# Changing a minibinder against a lumazine-binding protein

The target is a lumazine-binding protein from Burkholderiales, possibly a single domain of it.

Target sequence: MEIDAISRALQIYFDVMYECDLEKFDLVFHPTSSLFTMKDGELSVRPFARYRSEIAARTPPKSVSQPRMDAILQIAVLSPEIAFAQVRVRLFEKVFIDNLNLLKFDGRWMIVAKIFHHARTIAAA

Starting binder sequence: DFVNAILRLEEEGDDGSVSLVLTLTGDGILLTDDDVKAIESDGNISVKRDGNRFTISIRAPSEAKGVKKAIKIADLAEKNYKKSKQ

Modelled complex:
């Protein structure tokens, strides 16, 4: 149901981060979405088009068969159309915690905001 | 008219095993006593009820298996809830 549908969207999101696949990106990121973080006290904002271009240019972790550390840390269903998810993703040596805000559009859960935190750096191998 | 659901990862073992907590809240019938008994027949799941809130603790050998169990319980609660509101 809603947790099931959100979990499936999050699996696609994990695949986007691992593969850098733009078709999968378009399945889970709404065109109005933006990414936000704070770095050294300064706001960083990446609108959808800029982030999509970044994903297109990024070296995918799949290209080096990187072990995945994907996890669903929390799913909160606030209404039939509004949800929050917190997930963990590894990109090479960096581990991120992503807060994802999702809305349901025409029966499909999509990310409208991603606020992320570089939680730790893994020592090489 | 909605079942509020929160799923949270509580522990993650080195072998990939997980402990999850599913919290269900709703103004209606979510899980009957028979449902709880059936759910707890899985020795890795326990259910605590406090008024209109159920807290379900799930141990599983992987996140995928644990989430699948949480989904089944949440789906049951939503089905019951919808029936209770007819």

Every structure and every effect on binding described here is computed, not measured.

## 1. What does F2Q/L7N do to the starting design?

Predicted binding is far weaker, so the starting design remains the incumbent, the best so far. In it, the binder's loop residue F2 rests against target L78, S79 and P80, while L7, on the binder's first strand, forms a backbone hydrogen bond with target I75.

The mutant cannot be placed reliably on the target, so its contacts are unknown. Replacing two hydrophobic side chains with polar amides plausibly costs packing, but neither change can be blamed alone.

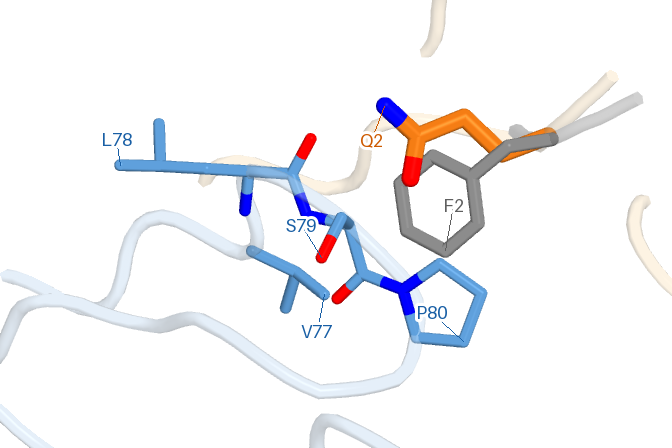
F2Q overlaid on the earlier design's pose near target V77, L78, S79 and P80, with the old side chain gray, the new one orange and target residues blue. In every panel, a dashed line is a polar contact in that particular model; only those that persist from model to model count as bonds in the text.

## 2. How does L9V/E78D compare?

This mutant is predicted to bind more tightly. On the binder's first strand, V9 keeps leucine's backbone hydrogen bond and packing with target L73. On its second helix, D78 touches target M1, as glutamate does.

Elsewhere, binder I6 loses contact with target Q74, and binder D75 comes near the similarly charged target D4. These contacts do not explain the gain. Both changes enter the incumbent.

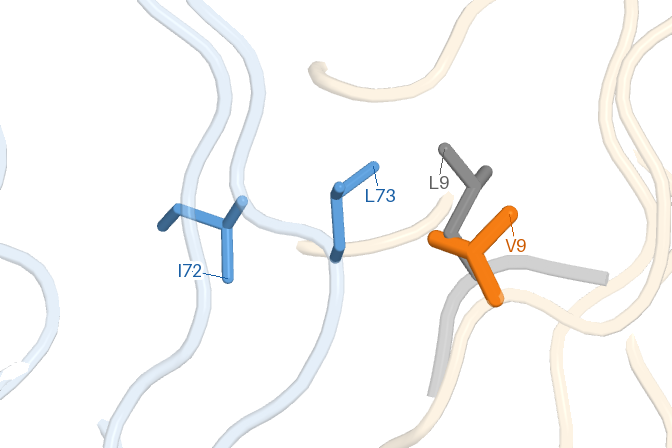
L9V beside target I72 and L73.

## 3. What happens with A74R?

Predicted binding becomes much weaker, and the change is dropped. Binder A74, on the second helix, lies against target M1, whereas the arginine mutant has no dependable modelled placement. A long, charged side chain may not fit where a methyl group sits.

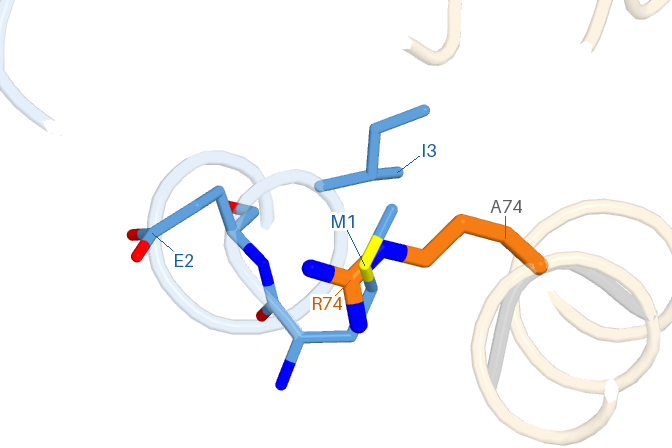
A74R superimposed on the earlier design's pose, with target M1, E2 and I3.

## 4. What is the effect of E63N?

Predicted binding is stronger, and N63 joins the incumbent. Binder E63, on the second helix, touches target A71 and I72 and hydrogen-bonds to the backbone of I72. Asparagine keeps that bond and the A71 contact, while binder V67 takes over the packing against target I72. Binder L7 also replaces A5 against target I3.

A shorter, neutral side chain may make the same bond while letting the helix settle better.

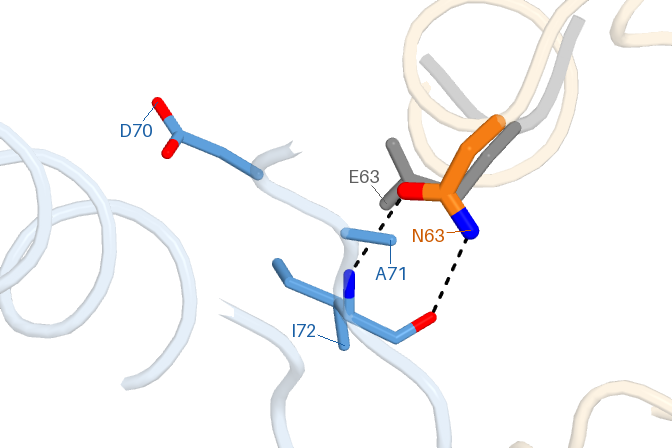
E63N with target D70, A71 and I72.

## 5. How does F2I fare?

The mutant is predicted to bind more weakly, so F2 stays. Phenylalanine spans target L78, S79 and P80, but isoleucine reaches only P80. Binder N4 loses its hydrogen bond to the backbone of target V77, and target I3 gains contact with binder I71 while losing L7.

Being hydrophobic seems insufficient here: a broad ring probably covers this patch better than a branched chain.

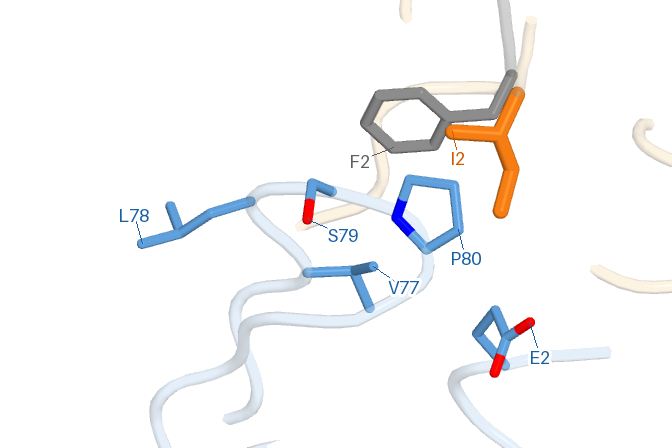
F2I near target V77, L78, S79 and P80.

## 6. What comes of I58A?

Predicted binding is essentially unchanged, and the incumbent keeps I58. This position lies on the binder's fourth strand, where neither isoleucine nor alanine makes lasting contact with the target, which probably explains the indifference.

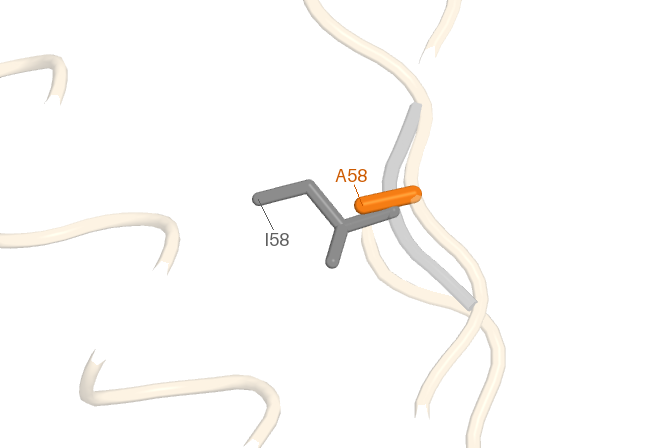
I58A, with no target residue near enough to draw.

## 7. What does N63R do?

It makes predicted binding far weaker, and N63 is retained. Arginine still touches target A71, but loses the hydrogen bond to the backbone of target I72 and brings a positive charge near target R88. Binder V67 also leaves target I72.

The lost bond and the repulsion are likely causes. New contacts from binder A5 and R8, to target I3 and Q74 respectively, do not compensate.

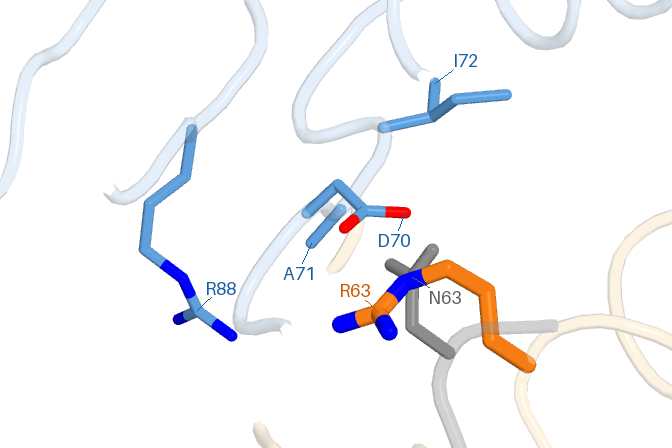
N63R among target D70, A71, I72 and R88.

## 8. Where does F2Y/D75K land?

Predicted binding stays about level, and neither change is adopted. Binder Y2 preserves the ring's contacts with target S79 and P80 and hydrogen-bonds to the backbone of target L78. On the second helix, binder K75 replaces a like-charge pairing with a salt bridge to target D4. Binder L7, meanwhile, loses target I3.

Tyrosine looks like an acceptable ring, although the two changes could be offsetting each other.

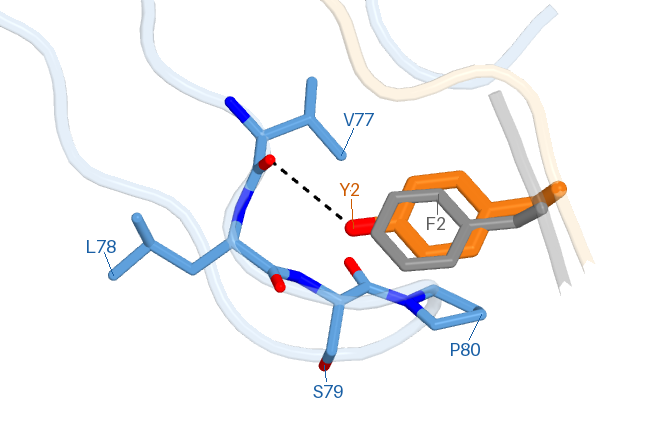
F2Y alongside target V77, L78, S79 and P80.

## 9. What follows from L7Q/A74E?

This mutant is predicted to bind much more weakly and is set aside. In the incumbent, L7 touches target I3 and pairs with the backbone of target I75, while A74 just grazes target M1 and I3.

No trustworthy complex emerges for the mutant. Both changes put polar groups by a hydrophobic patch, a plausible penalty, though their shares cannot be separated.

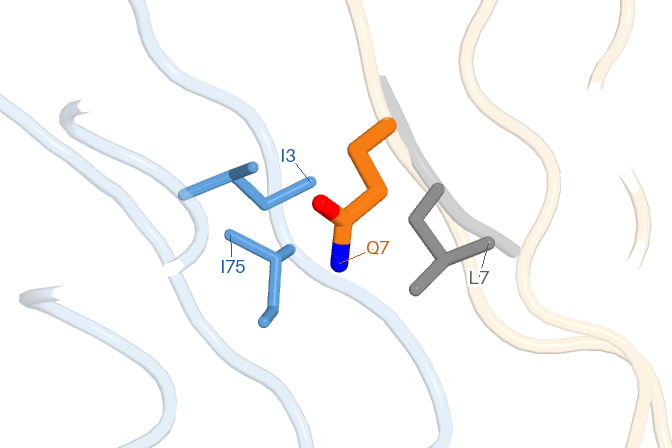
L7Q laid over the earlier design's pose, with target I3 and I75.

## 10. How does A5I/L7Y perform?

Predicted binding is weaker, leaving the incumbent as it is. Both strand positions keep their backbone hydrogen bonds. Binder I5 adds packing against target I3 and V77, and Y7 lies along target I72 through I75 instead of touching I3. Binder R8 gains target Q74, but I6 loses target A76.

Wider contact need not mean a better fit. The added bulk may shift how the strand sits.

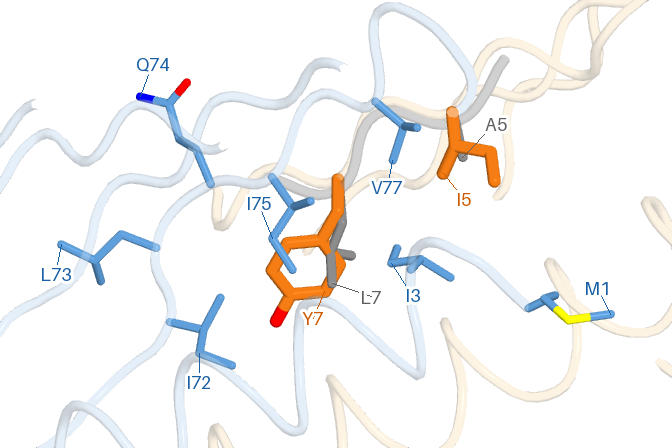
L7Y and A5I with target I3, I72 through I75, and V77.

## 11. What about N4F/D78V?

The pair weakens predicted binding and is not kept. On the first strand, binder N4 hydrogen-bonds to the backbone of target V77, whereas F4 leans on target V77 and L78. Binder position 78 only brushes target M1 with either side chain, and target I3 switches from binder L7 to A5.

Trading the polar bond for a bulky ring may be costly, but the valine could also contribute.

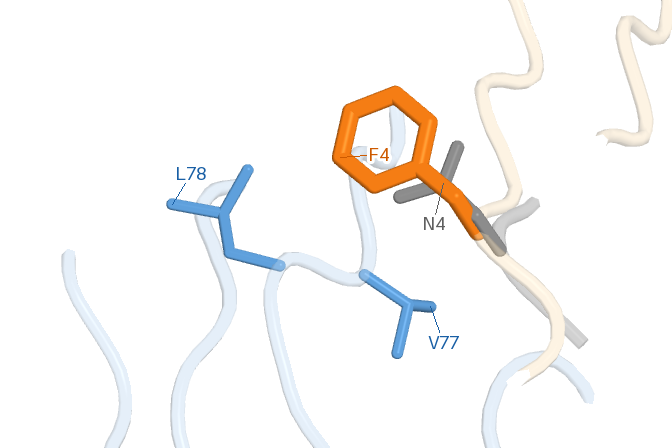
N4F next to target V77 and L78.

## 12. What happens with A5V/I6W?

Predicted binding is stronger, and this mutant becomes the incumbent. Binder V5 keeps the backbone hydrogen bond with target V77 and now packs against it too. W6 retains isoleucine's contact with target A76 and adds a hydrogen bond to target Q74, something tryptophan's ring NH allows.

Binder R8 and I71 gain contact with target Q74 and I3 respectively, while N4 loses its bond to target V77, so that bond appears dispensable. The strand probably fits more snugly, though neither change can claim sole credit.

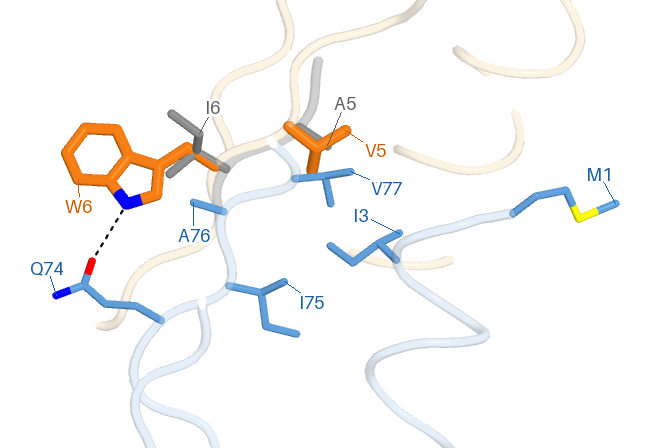
A5V and I6W with target I3, Q74, A76 and V77.

## 13. How does R8L/D75R turn out?

The mutant is predicted to bind more weakly, and both changes are discarded. On the strand, binder L8 touches target Q74 as arginine does. On the helix, binder R75 forms a salt bridge with target D4 and rests against target M1, but lacks aspartate's hydrogen bond to the M1 backbone. Binder L7 moves from target I3 to I75.

The contacts offer no clear culprit.

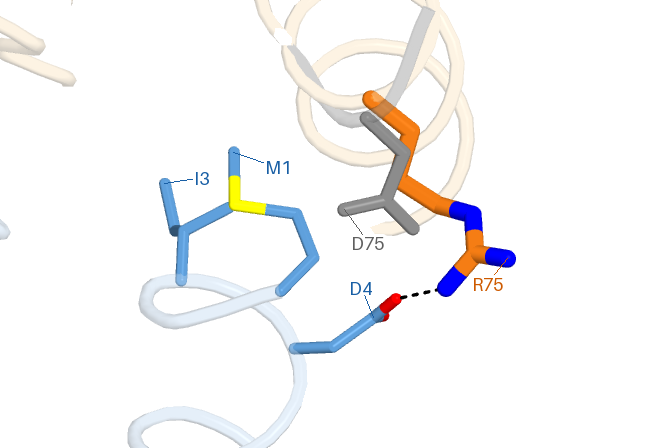
D75R near target M1, I3 and D4.

## 14. What is the result of I71K?

Predicted binding is far weaker, so I71 stays. This residue on the binder's second helix sits against target I3 and D4. Lysine touches both as well and adds a salt bridge to D4.

The likely explanation is that the site needs a branched hydrophobic side chain. Partly burying a charge means stripping water from it, a cost that a salt bridge may not repay.

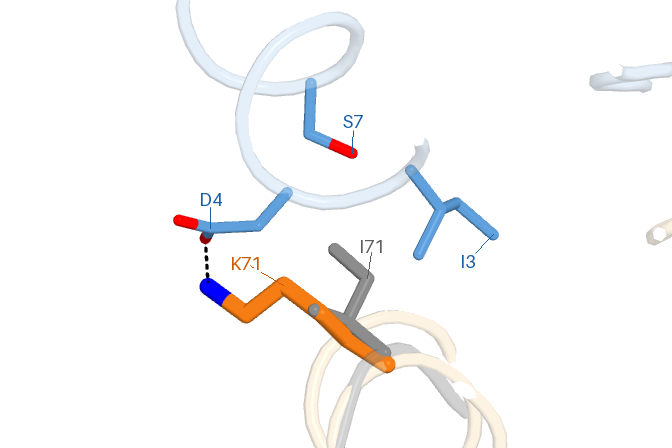
I71K with target I3, D4 and S7.

## 15. What does D75K do alone?

Predicted binding hardly moves, and the incumbent keeps D75. Aspartate hydrogen-bonds to the backbone of target M1 despite lying near the negative target D4. Lysine gives up that bond, touches both residues and forms a salt bridge with D4.

The exchange may balance out, or water may dampen the charge interaction here.

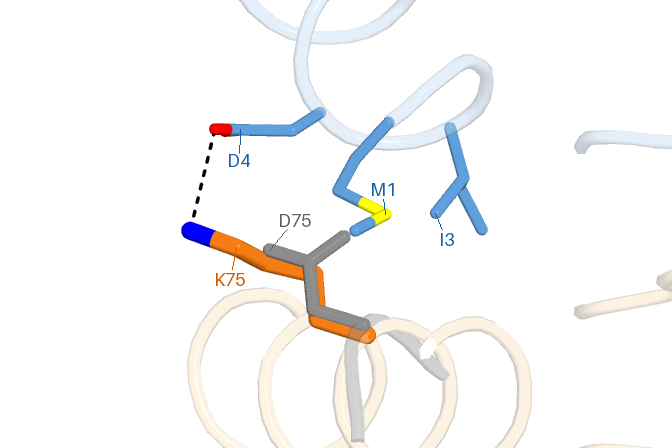
D75K beside target M1, I3 and D4.

## 16. How does V5H/I71Q compare?

It is predicted to bind far more weakly and goes no further. Binder H5 keeps valine's backbone bond and packing with target V77 and also reaches target I3, which binder L7 loses. Binder Q71 still touches target I3 and D4 and adds a hydrogen bond to target S7.

Both changes bring polar groups up to the hydrophobic I3. That echoes I71K, although histidine may share responsibility.

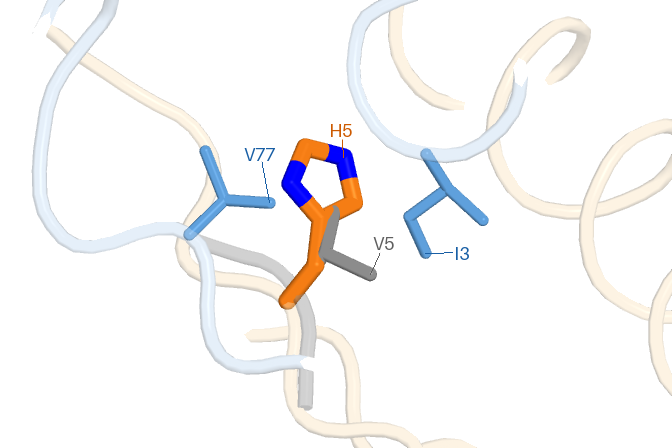
V5H with target I3 and V77.

## 17. What comes of I71K/K82D?

Predicted binding is much weaker, and the incumbent stands. Binder K71 keeps isoleucine's contacts with target I3 and D4, adding contact with target S7 and a salt bridge to D4. Farther along the helix, neither K82 nor D82 engages the target consistently.

Since I71K alone causes a large predicted loss, it probably accounts for this one.

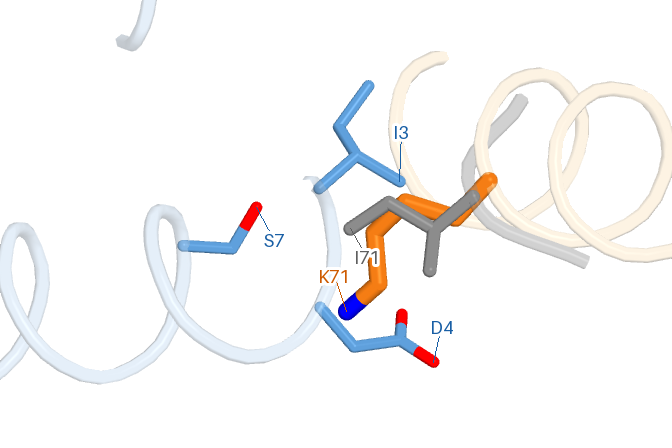
I71K near target I3, D4 and S7.

## 18. How does N63F fare?

This mutant is predicted to bind much more weakly, so N63 remains. Phenylalanine lies against target I72, but its side chain cannot make asparagine's hydrogen bond to that backbone. The contact with target A71 disappears, as does binder V67's with target I72.

The ring may be crowding out its neighbor at a site better suited to a small polar residue.

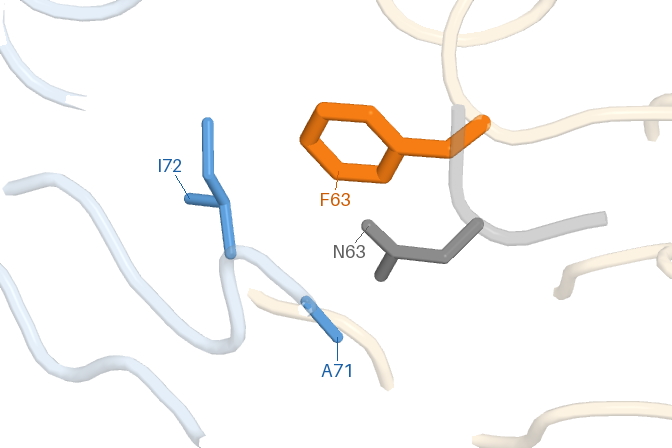
N63F beside target A71 and I72.

## 19. What is the effect of V5A/N63Q?

Predicted binding is far weaker, and neither change is kept. Binder A5 preserves the backbone bond and packing with target V77 and also touches target I3. Q63 still hydrogen-bonds to the backbone of target I72, but loses target A71, while binder V67 again parts from I72.

The bond alone may not suffice, with glutamine's extra length disturbing the packing around it. The smaller side chain at position 5 could matter too.

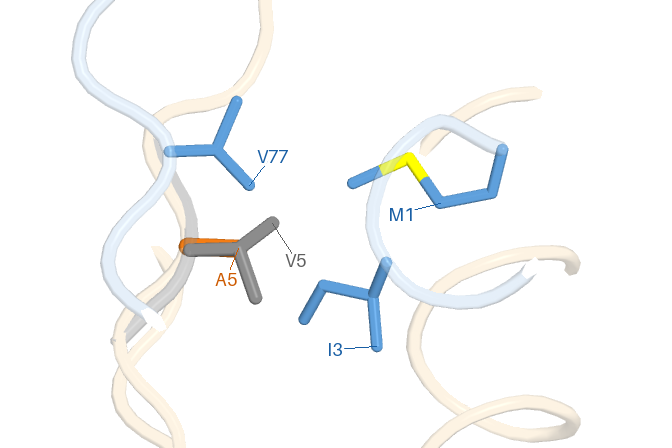
V5A with target M1, I3 and V77.

## What does this target want from a binder?

The best design overall is mutant 12, which carries A5V/I6W/L9V/E63N/E78D. It is predicted to bind far more tightly than the starting design, and its interface is modelled with confidence.

Final binder sequence: DFVNVWLRVEEEGDDGSVSLVLTLTGDGILLTDDDVKAIESDGNISVKRDGNRFTISIRAPSNAKGVKKAIKIADLADKNYKKSKQ

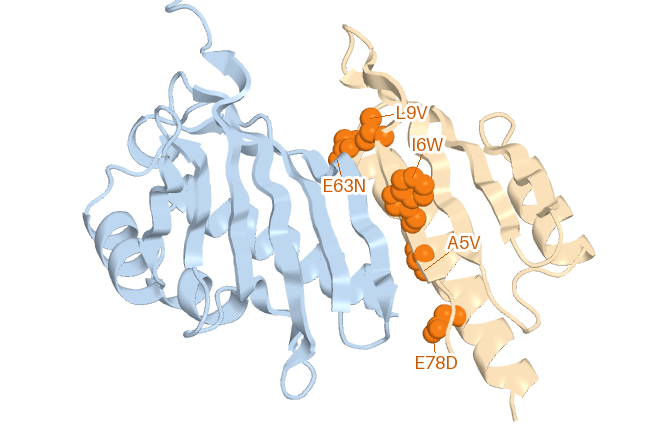
The whole final complex, with the target pale blue, the binder pale orange and side chains that differ from the start as orange spheres.

The predictions favor a binder strand that pairs with the target's own, using the backbones of V5, L7 and V9 to bond with target V77, I75 and L73. Modest hydrophobic side chains suit these positions. Between them, binder W6 reaches target Q74 and A76, and R8 lies against Q74. Farther on, binder E12 forms a salt bridge with target R88, though its importance is untested.

Around the strand, the predictions favor an aromatic ring at binder position 2 to cover target V77 through P80. At position 63 they prefer a short, neutral asparagine, which bonds to the backbone of target I72 and appears to leave room for binder V67. Against target I3, they favor the hydrophobic binder residues L7 and I71, with a small alanine nearby at 74.

They argue against polar or charged replacements around target I3, and against long or bulky side chains at binder position 63. An added salt bridge to target D4 improves predicted binding in none of the mutants that form one, so matching shape and hydrophobic character appears to matter more there than pairing charges.